# Minibinder design against UPF0102 protein IW254_000849

The binder covers a surface formed by a helix near the target's N-terminus and a neighbouring β-strand near its C-terminus. The target is the UPF0102 protein IW254_000849 from Corynebacterium, and the binder is a 64-residue minibinder with two helices and two strands. Every structure and outcome described here is computed, not measured.

Target sequence: MSTHTADLGVTGERIARQFYEDGGFKLIDANYRSKAGEIDLIVGSDPGSGPANVVFVEVKTRRGRGFGTVESVSHRKMARMRKVAAEWLRGKPLVDVRFDVVEVLIRDHDDHAQLRVFQGVDDGSC

Starting binder sequence: MRTRTREELRARLAASLARAREAVERGEPGIVPLPFERDGVIHVYVHFSEDVEAAARELRRRIR

This is the structural model for those sequences.
Amino acid sequence: MSTHTADLGVTGERIARQFYEDGGFKLIDANYRSKAGEIDLIVGSDPGSGPANVVFVEVKTRRGRGFGTVESVSHRKMARMRKVAAEWLRGKPLVDVRFDVVEVLIRDHDDHAQLRVFQGVDDGSC
Amino acid sequence: MRTRTREELRARLAASLARAREAVERGEPGIVPLPFERDGVIHVYVHFSEDVEAAARELRRRIR
């Protein structure tokens, strides 16, 4: 019996999740789906007073030697993510919202990975 | 910023080691991350290991 390397996306999402949990966030949902699309991770923290913090996370996992440019994240993709997040927020108490992008690079035959975490990405609205 | 990042790194590493030990006890690979910030972006080197202590020593050597 052979064990496949975990699906690239699953492994990358697990690493990203641990990054947020190590930082004091708790997982609220993974792979949230709606008609508008999908959000890979939804994590949150409660400061004890005021609105809770909720972070919607896009996880991009790659295999190879290096990262591409962050500019590959399009306005169209961010707009879709905002739409899905709005659906998740419907009917919920007021929260502080942030959108993050996490790039995960996994090298072949490697027991190492690298992450780049871009916190608070804007959607480019003027 | 610079000082806060070093203190934050130490706290995150301690939490990561505790979590990695729990994962190994469950038969899963321990994930030991080493985060740092550069140019407003957080970078994390991650070591997958069944031996969490060896991974931690390796990561400490990298950051001298």
């Amino acid at each position: 019996m052979s064990t496949h390397t975990a699906d690239l996306g699953v492994t990358g999402e697990r690493i990203a999740r641990q990054f947020y949990e190590d930082g004091g966030f708790k997982l609220i949902d993974a792979n949230y789906r709606s008609k508008a699309g999908e959000i890979d991770l939804i994590v949150g923290s409660d400061p004890g007073s005021g609105p809770a913090n909720v972070v919607f996370v896009e996880v991009k996992t790659r295999r190879g030697r290096g990262f591409g440019t962050v500019e590959s994240v399009s306005h169209r993709k961010m707009a879709r993510m905002r739409k899905v997040a709005a659906e998740w927020l419907r009917g919920k108490p007021l929260v502080d919202v942030r959108f993050d992008v996490v790039e995960v690079l996994i090298r072949d035959h490697d027991d190492h990975a690298q992450l780049r975490v871009f916190q608070g990405v804007d959607d480019g609205s003027c | 910023m610079r000082t806060r990042t070093r203190e934050e790194l130490r706290a995150r590493l301690a939490a990561s080691l505790a979590r990695a030990r729990e994962a190994v006890e469950r038969g899963e690979p321990g994930i030991v991350p080493l985060p740092f910030e550069r140019d407003g972006v957080i970078h994390v080197y991650v070591h997958f290991s069944e031996d969490v202590e060896a991974a931690a020593r390796e990561l400490r050597r990298r950051i001298r």

At the start, the binder's second strand pairs with the target's backbone from D111 to V117. Its first helix, first strand and the loop between them meet the target helix at R14, Q18 and D22. Mutations always refer to the binder. Each design is made from the running best and compared with it, beginning with the starting binder.

## 1. Y45R

Y45, in the binder's second strand, rests against target Q114. With arginine there, the design ranks lower than the start. The model gives it no reliable placement, so its contacts are unknown. A flat aromatic ring may cover the glutamine better than a flexible, charged chain does.

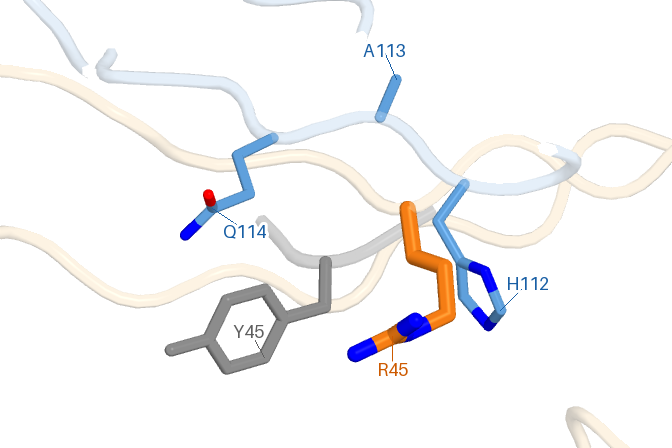
Y45R overlaid on the earlier pose, with the old side chain in gray, the new one in orange and target H112, A113 and Q114 in blue. Only one of the repeated predictions is pictured each time, with dashes for its possible hydrogen bonds; the text goes by what most predictions agree on, which may be fewer bonds.

## 2. R19Q

R19, in the binder's first helix, forms a salt bridge with target D22. The glutamine variant comes out behind in the prediction and has no dependable pose. Glutamine can donate hydrogen bonds but is neutral, so losing the charge pair is a likely cause.

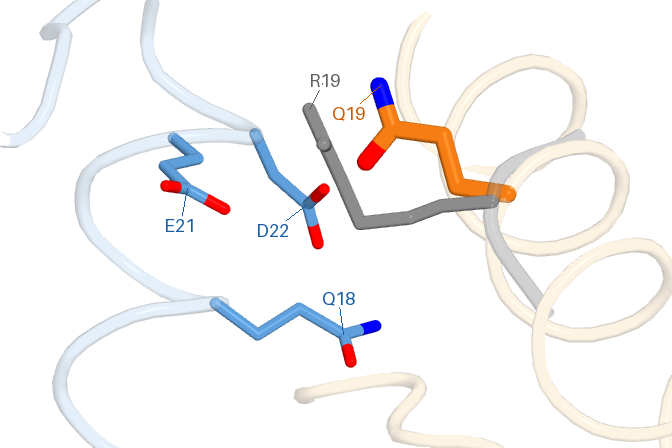
R19Q overlaid on the earlier pose, beside target Q18, E21 and D22.

## 3. P35A/S49G

P35 lies in the binder's first strand and S49 in its second, and neither keeps a steady contact with the target. The double mutant is less likely to bind, by the model. Its placement is uncertain, and the contacts do not explain the loss.

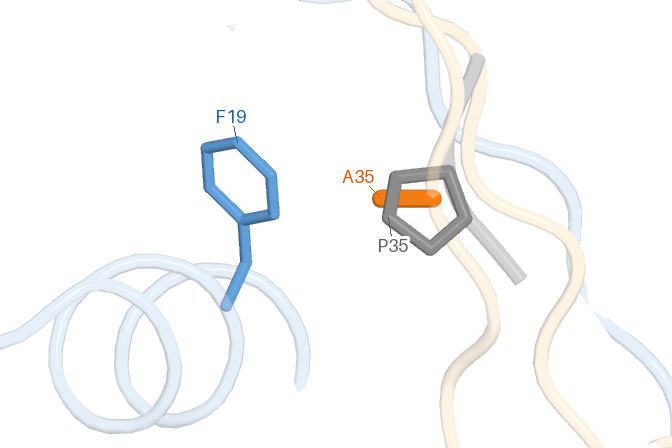
P35A, shown with target F19.

## 4. P29L

P29 sits in the loop before the binder's first strand, where its backbone hydrogen-bonds to target R14. Leucine here ranks lower, and no convincing complex emerges. Proline restricts the backbone, which may hold this loop in a shape that suits the target.

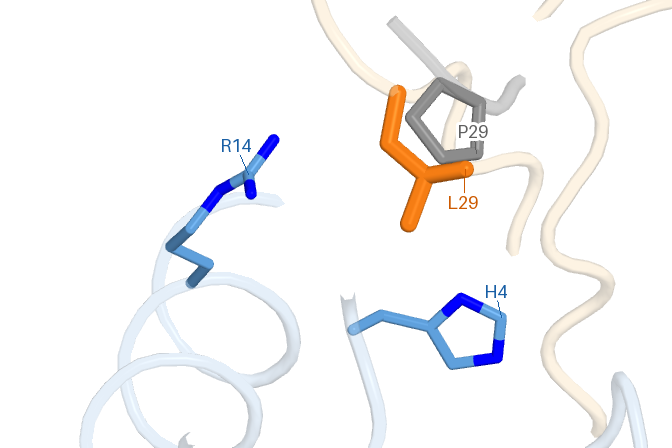
P29L, shown with target H4 and R14.

## 5. R12E/I31P/R62Q

In the binder's helices, R12 grazes target D22 and G23, and R62 grazes target H112. I31, in the first strand, lies against target R14 and Q18 and makes a backbone hydrogen bond to the latter. The design comes out behind in the prediction, without a settled pose. Proline lacks a backbone NH and tends to disrupt strands, while glutamate could repel target D22, but these effects cannot be separated.

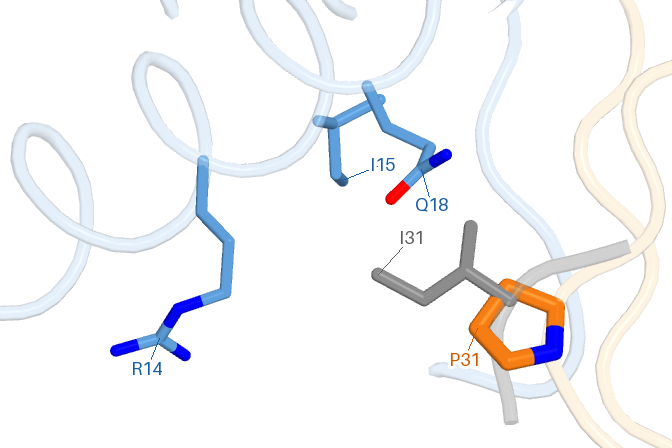
I31P, shown with target R14, I15 and Q18.

## 6. V44H/V46S

Both valines belong to the binder's pairing strand. V44 touches target F19 and L115, V46 touches target A113, and each makes a backbone hydrogen bond across to the target strand. By the model, the variant is less likely to bind, so the start remains the running best. No trustworthy pose is available. Valine favors strands and suits nonpolar neighbours, and the polar replacements probably give up some of both advantages.

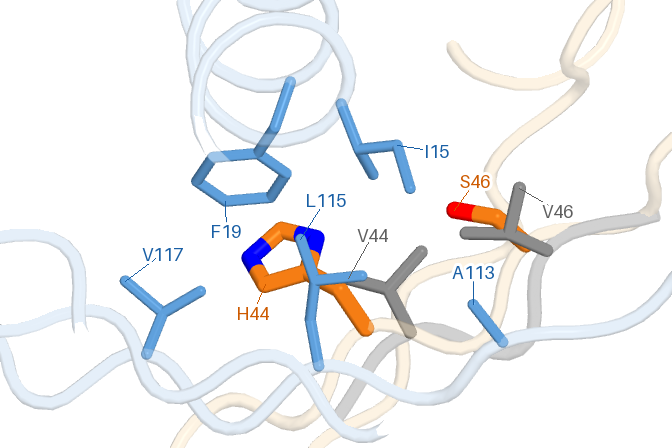
V44H and V46S overlaid on the earlier pose, with target I15, F19, A113, L115 and V117.

## 7. P33A/S49G

P33, in the binder's first strand, only brushes target Q18 and D22, and S49 has no steady partner. This design ranks far higher and becomes the running best, carrying both mutations forward.

A33 brushes target D22, G49 brushes target L8, and binder F48 gains contact with target V10. These changes are modest for so large a gain. Removing a proline may let the first strand take a more regular shape. S49G also appears in the lower-ranked design 3, but neither mutation is tested alone, so the credit belongs to the pair.

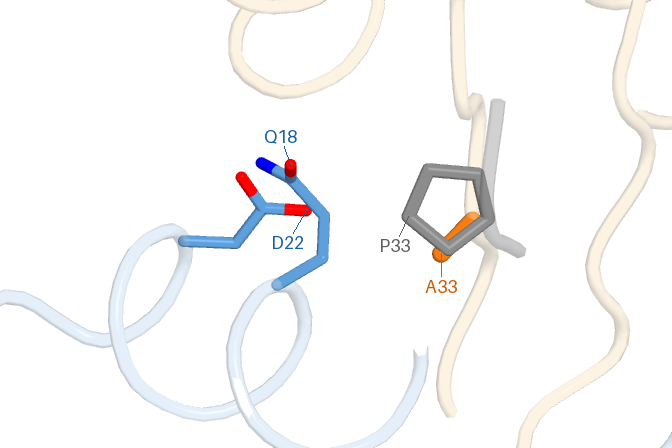
P33A, shown with target Q18 and D22.

## 8. V41A/H43N/F48H

Along the binder's second strand, V41 touches target F118 and H43 touches target R116. F48 sits among target V10, I15, D111, H112 and A113. The triple mutant comes out far behind in the prediction and cannot be placed reliably. Smaller or more polar side chains probably weaken packing at both ends of the strand, though each mutation's share is unknown.

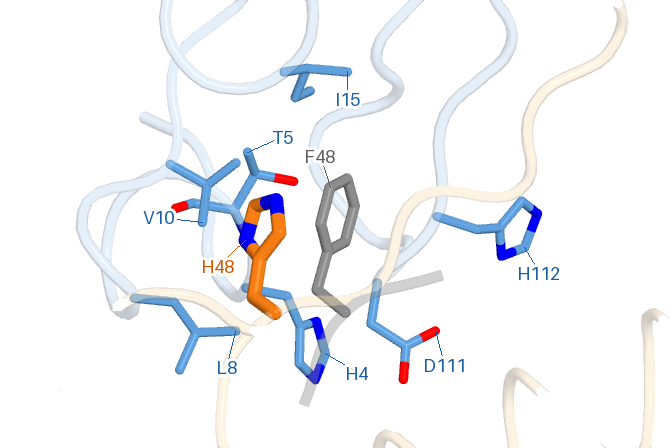
F48H overlaid on the earlier pose, with target residues including L8, V10, I15 and D111.

## 9. R12F

In the running best, R12 on the binder's first helix has no lasting contact with the target. The phenylalanine variant ranks lower. F12 only skims target D22, so the ring may be left largely exposed. Binder I31 gains target I15, but binder P29 loses target L8, and binder F48 loses target V10 and A113.

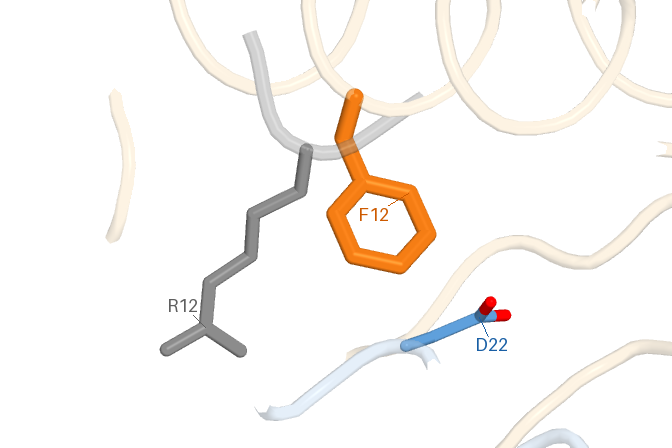
R12F, shown with target D22.

## 10. R19A/G49N

Binder R19 lies against target D22, forms a salt bridge with it and hydrogen-bonds to the backbone of target E21. Binder G49 lightly touches target L8. The mutated design is less likely to bind, by the model. A19 hardly reaches target D22, and N49 has no steady contact. Loss of the salt bridge would agree with design 2, although G49N may also contribute.

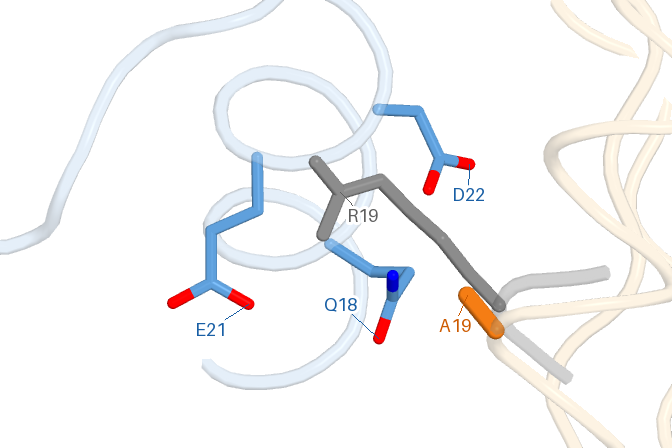
R19A, shown with target Q18, E21 and D22.

## 11. T3L

T3, in the binder's N-terminal loop, makes no steady contact with the target. Leucine comes out ahead in the prediction, and T3L joins P33A/S49G in the running best.

L3 has no steady contact either, but binder R12 now rests on target D22 and hydrogen-bonds to the backbone of target F19 and D22. The benefit appears indirect, perhaps through a shift in how the first helix sits.

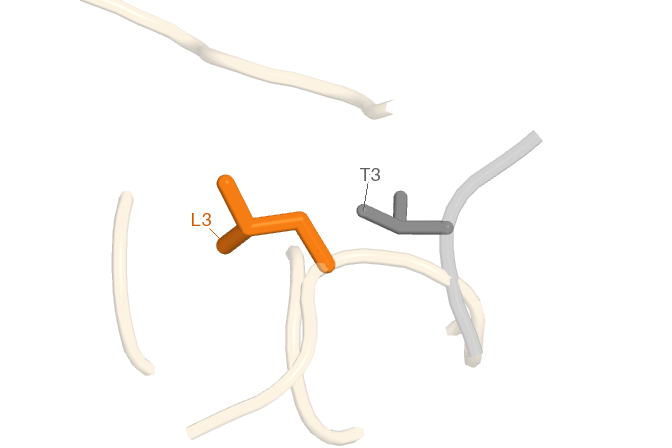
T3L, with the old binder overlaid on the new pose and no target residue close enough to draw.

## 12. R6K/H47S

R6, in the binder's first helix, has no regular partner on the target, while H47, in the second strand, leans on target H112. The design ranks lower. K6 still has no partner, and S47 only grazes target D111 and H112. A new hydrogen bond from binder E58 to target H112 apparently fails to make up for the lost ring packing.

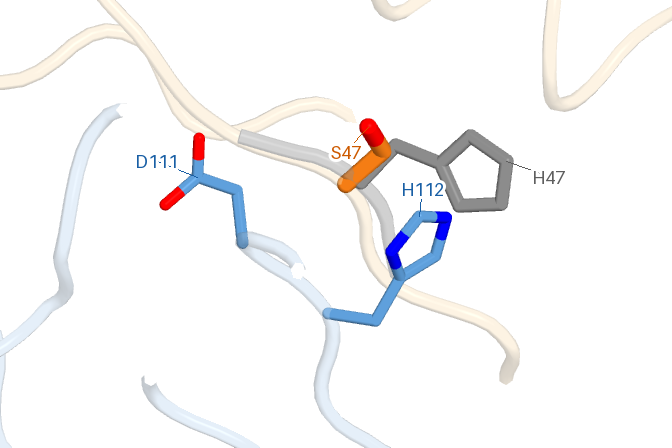
H47S, shown with target D111 and H112.

## 13. R19N/F48A/E50Y

Binder R19 engages target E21 and D22, and binder F48 now contacts target T5, V10, I15 and D111 through A113. E50, in the loop after the binder's second strand, has no steady contact. Together the mutations come out behind in the prediction.

N19 hydrogen-bonds to target D22, and binder S16 gains packing there, but the salt bridge is gone. A48 makes only glancing contacts, as does Y50 with target M1 and L8. Lost charge at position 19 and lost bulk at 48 are both plausible causes.

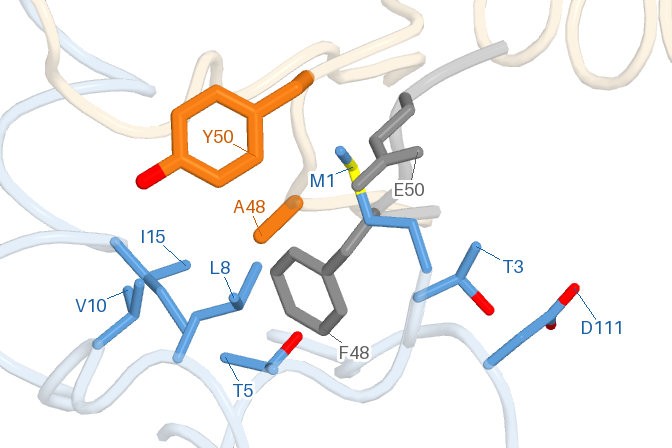
F48A and E50Y, shown with target residues including M1, T5, L8, V10 and I15.

## 14. A15L/H47Y

A15, in the binder's first helix, just reaches target D22, and binder H47 rests on target H112. The model makes this variant less likely to bind. L15 presses against target D22 and Y47 keeps the contact with target H112. However, binder S16 loses its hydrogen bond to target D22, and binder I31 loses target R14. The larger side chains may displace the binder from contacts it already has.

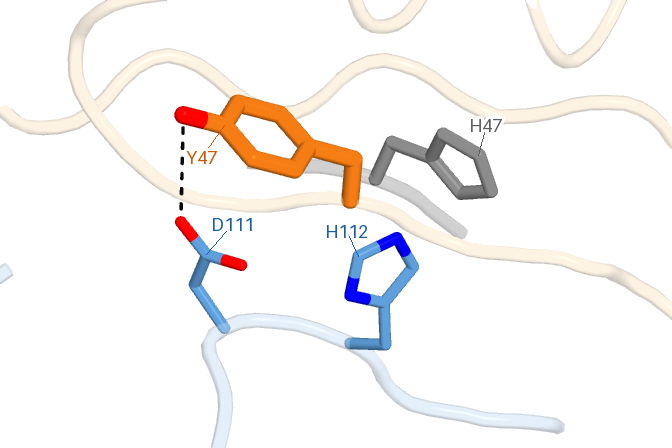
H47Y, shown with target D111 and H112.

## 15. R12F

The mutation from design 9 returns with T3L present. Here binder R12 touches target F19 and D22 and hydrogen-bonds to the backbone of both. The design ranks far lower. F12 retains only packing against target D22, while binder P29 gains a backbone hydrogen bond to target R14. The drop may be larger this time because arginine has hydrogen bonds to lose and the ring, in this setting, finds little packing in return.

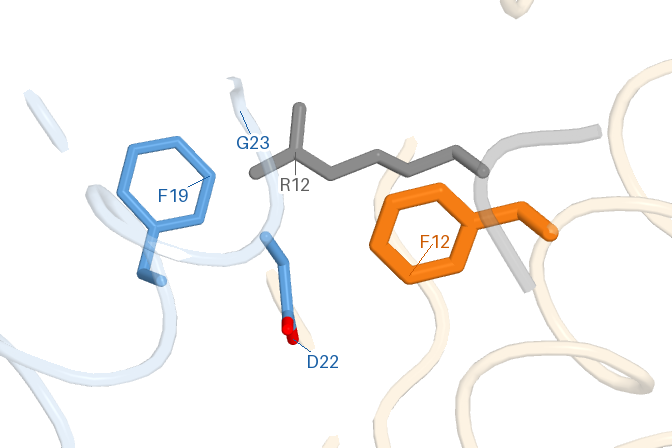
R12F, shown with target F19, D22 and G23.

## 16. F48L

F48, near the end of the binder's pairing strand, touches target T5, V10, I15, D111, H112 and A113. With leucine the design ranks about the same, and the running best is unchanged. L48 contacts only target T5 and D111 but keeps the backbone hydrogen bond to the latter. A sizeable hydrophobic side chain seems sufficient here, even without a ring.

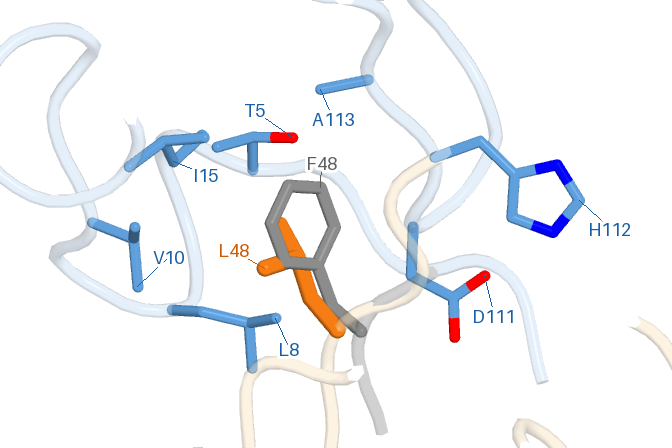
F48L, shown with target residues including T5, V10, I15 and D111.

## 17. E8D/R12F/F48L

E8, in the binder's first helix, has no steady target contact. Binder R12 hydrogen-bonds to target F19 and D22, and binder F48 occupies the patch around target V10 and I15. The combination comes out ahead in the prediction, and all three mutations enter the running best.

D8 has no steady contact, F12 lies against target F19, D22 and G23, and L48 meets target T5 and L8 while keeping its backbone bond. Binder M1 gains packing with target G23, binder S16 with target D22, and binder E28 forms a salt bridge with target R14. Binder Y45 loses target Q114.

On the same background, R12F alone ranks far lower and F48L alone is neutral. The fuller seating of F12 may now offset the lost hydrogen bonds, but whether E8D, F48L or both allow it is unresolved.

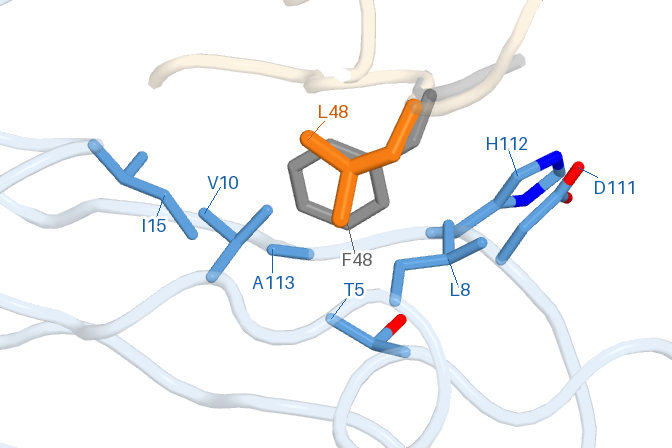
F48L, shown with target residues including T5, L8 and D111.

## 18. H47S

Binder H47 still leans on target H112. With serine as the only change, the design is less likely to bind, by the model, and the running best stands. S47 again only skims target D111 and H112. This suggests that serine is too short to replace the ring, and that H47S could account for the drop in design 12.

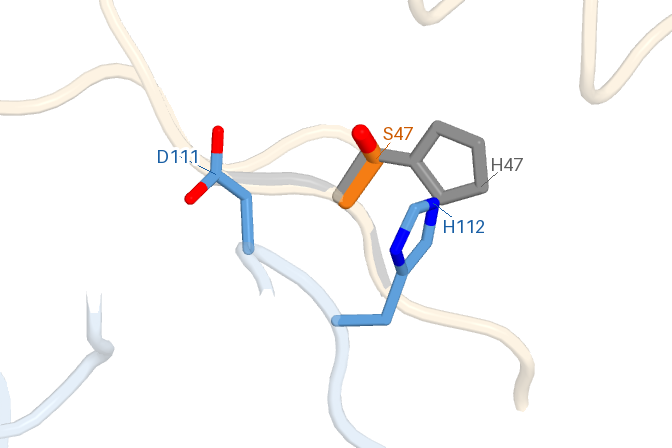
H47S beside target D111 and H112.

## What the target wants from a binder

The overall best is design 17, which carries T3L/E8D/R12F/P33A/F48L/S49G. It ranks far higher than the start, and its interface is predicted with confidence.

Final binder sequence: MRLRTREDLRAFLAASLARAREAVERGEPGIVALPFERDGVIHVYVHLGEDVEAAARELRRRIR

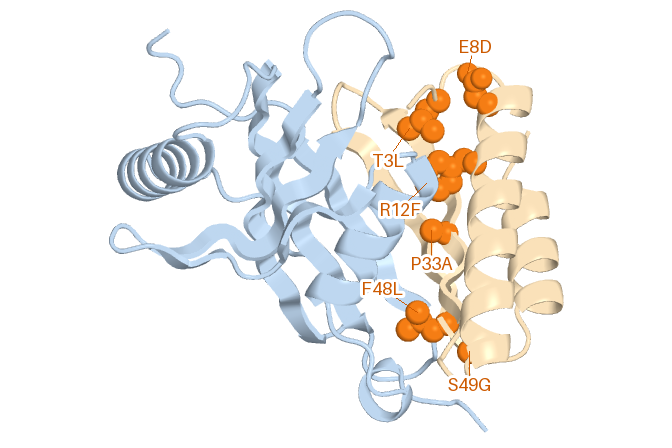
The final complex, with the target in pale blue, the binder in pale orange and side chains that differ from the start as orange spheres.

The predictions favor a binder strand that pairs with the target's own. Binder I42, V44, V46 and L48 make backbone hydrogen bonds to target V117, L115, A113 and D111, respectively, and their hydrophobic side chains reach target F19, I15, L8 and T5. Position 48 accepts leucine or phenylalanine. On the strand's other face, histidine is preferred to serine at 47, and tyrosine to arginine at 45 in the starting design.

Along the target helix, the predictions favor arginine at binder position 19, opposite target D22. The best design adds a hydrogen bond from binder S16 to that aspartate, pairs binder E28 with target R14, and keeps its own P29 and I31. Phenylalanine at 12 is favored only alongside E8D/F48L. T3L and the P33A/S49G pair help despite little direct contact.

The changes to avoid, by the model, are neutralizing R19, replacing P29 with leucine, and putting small or polar residues in place of the pairing strand's hydrophobic ones, although that last evidence comes from combined mutations.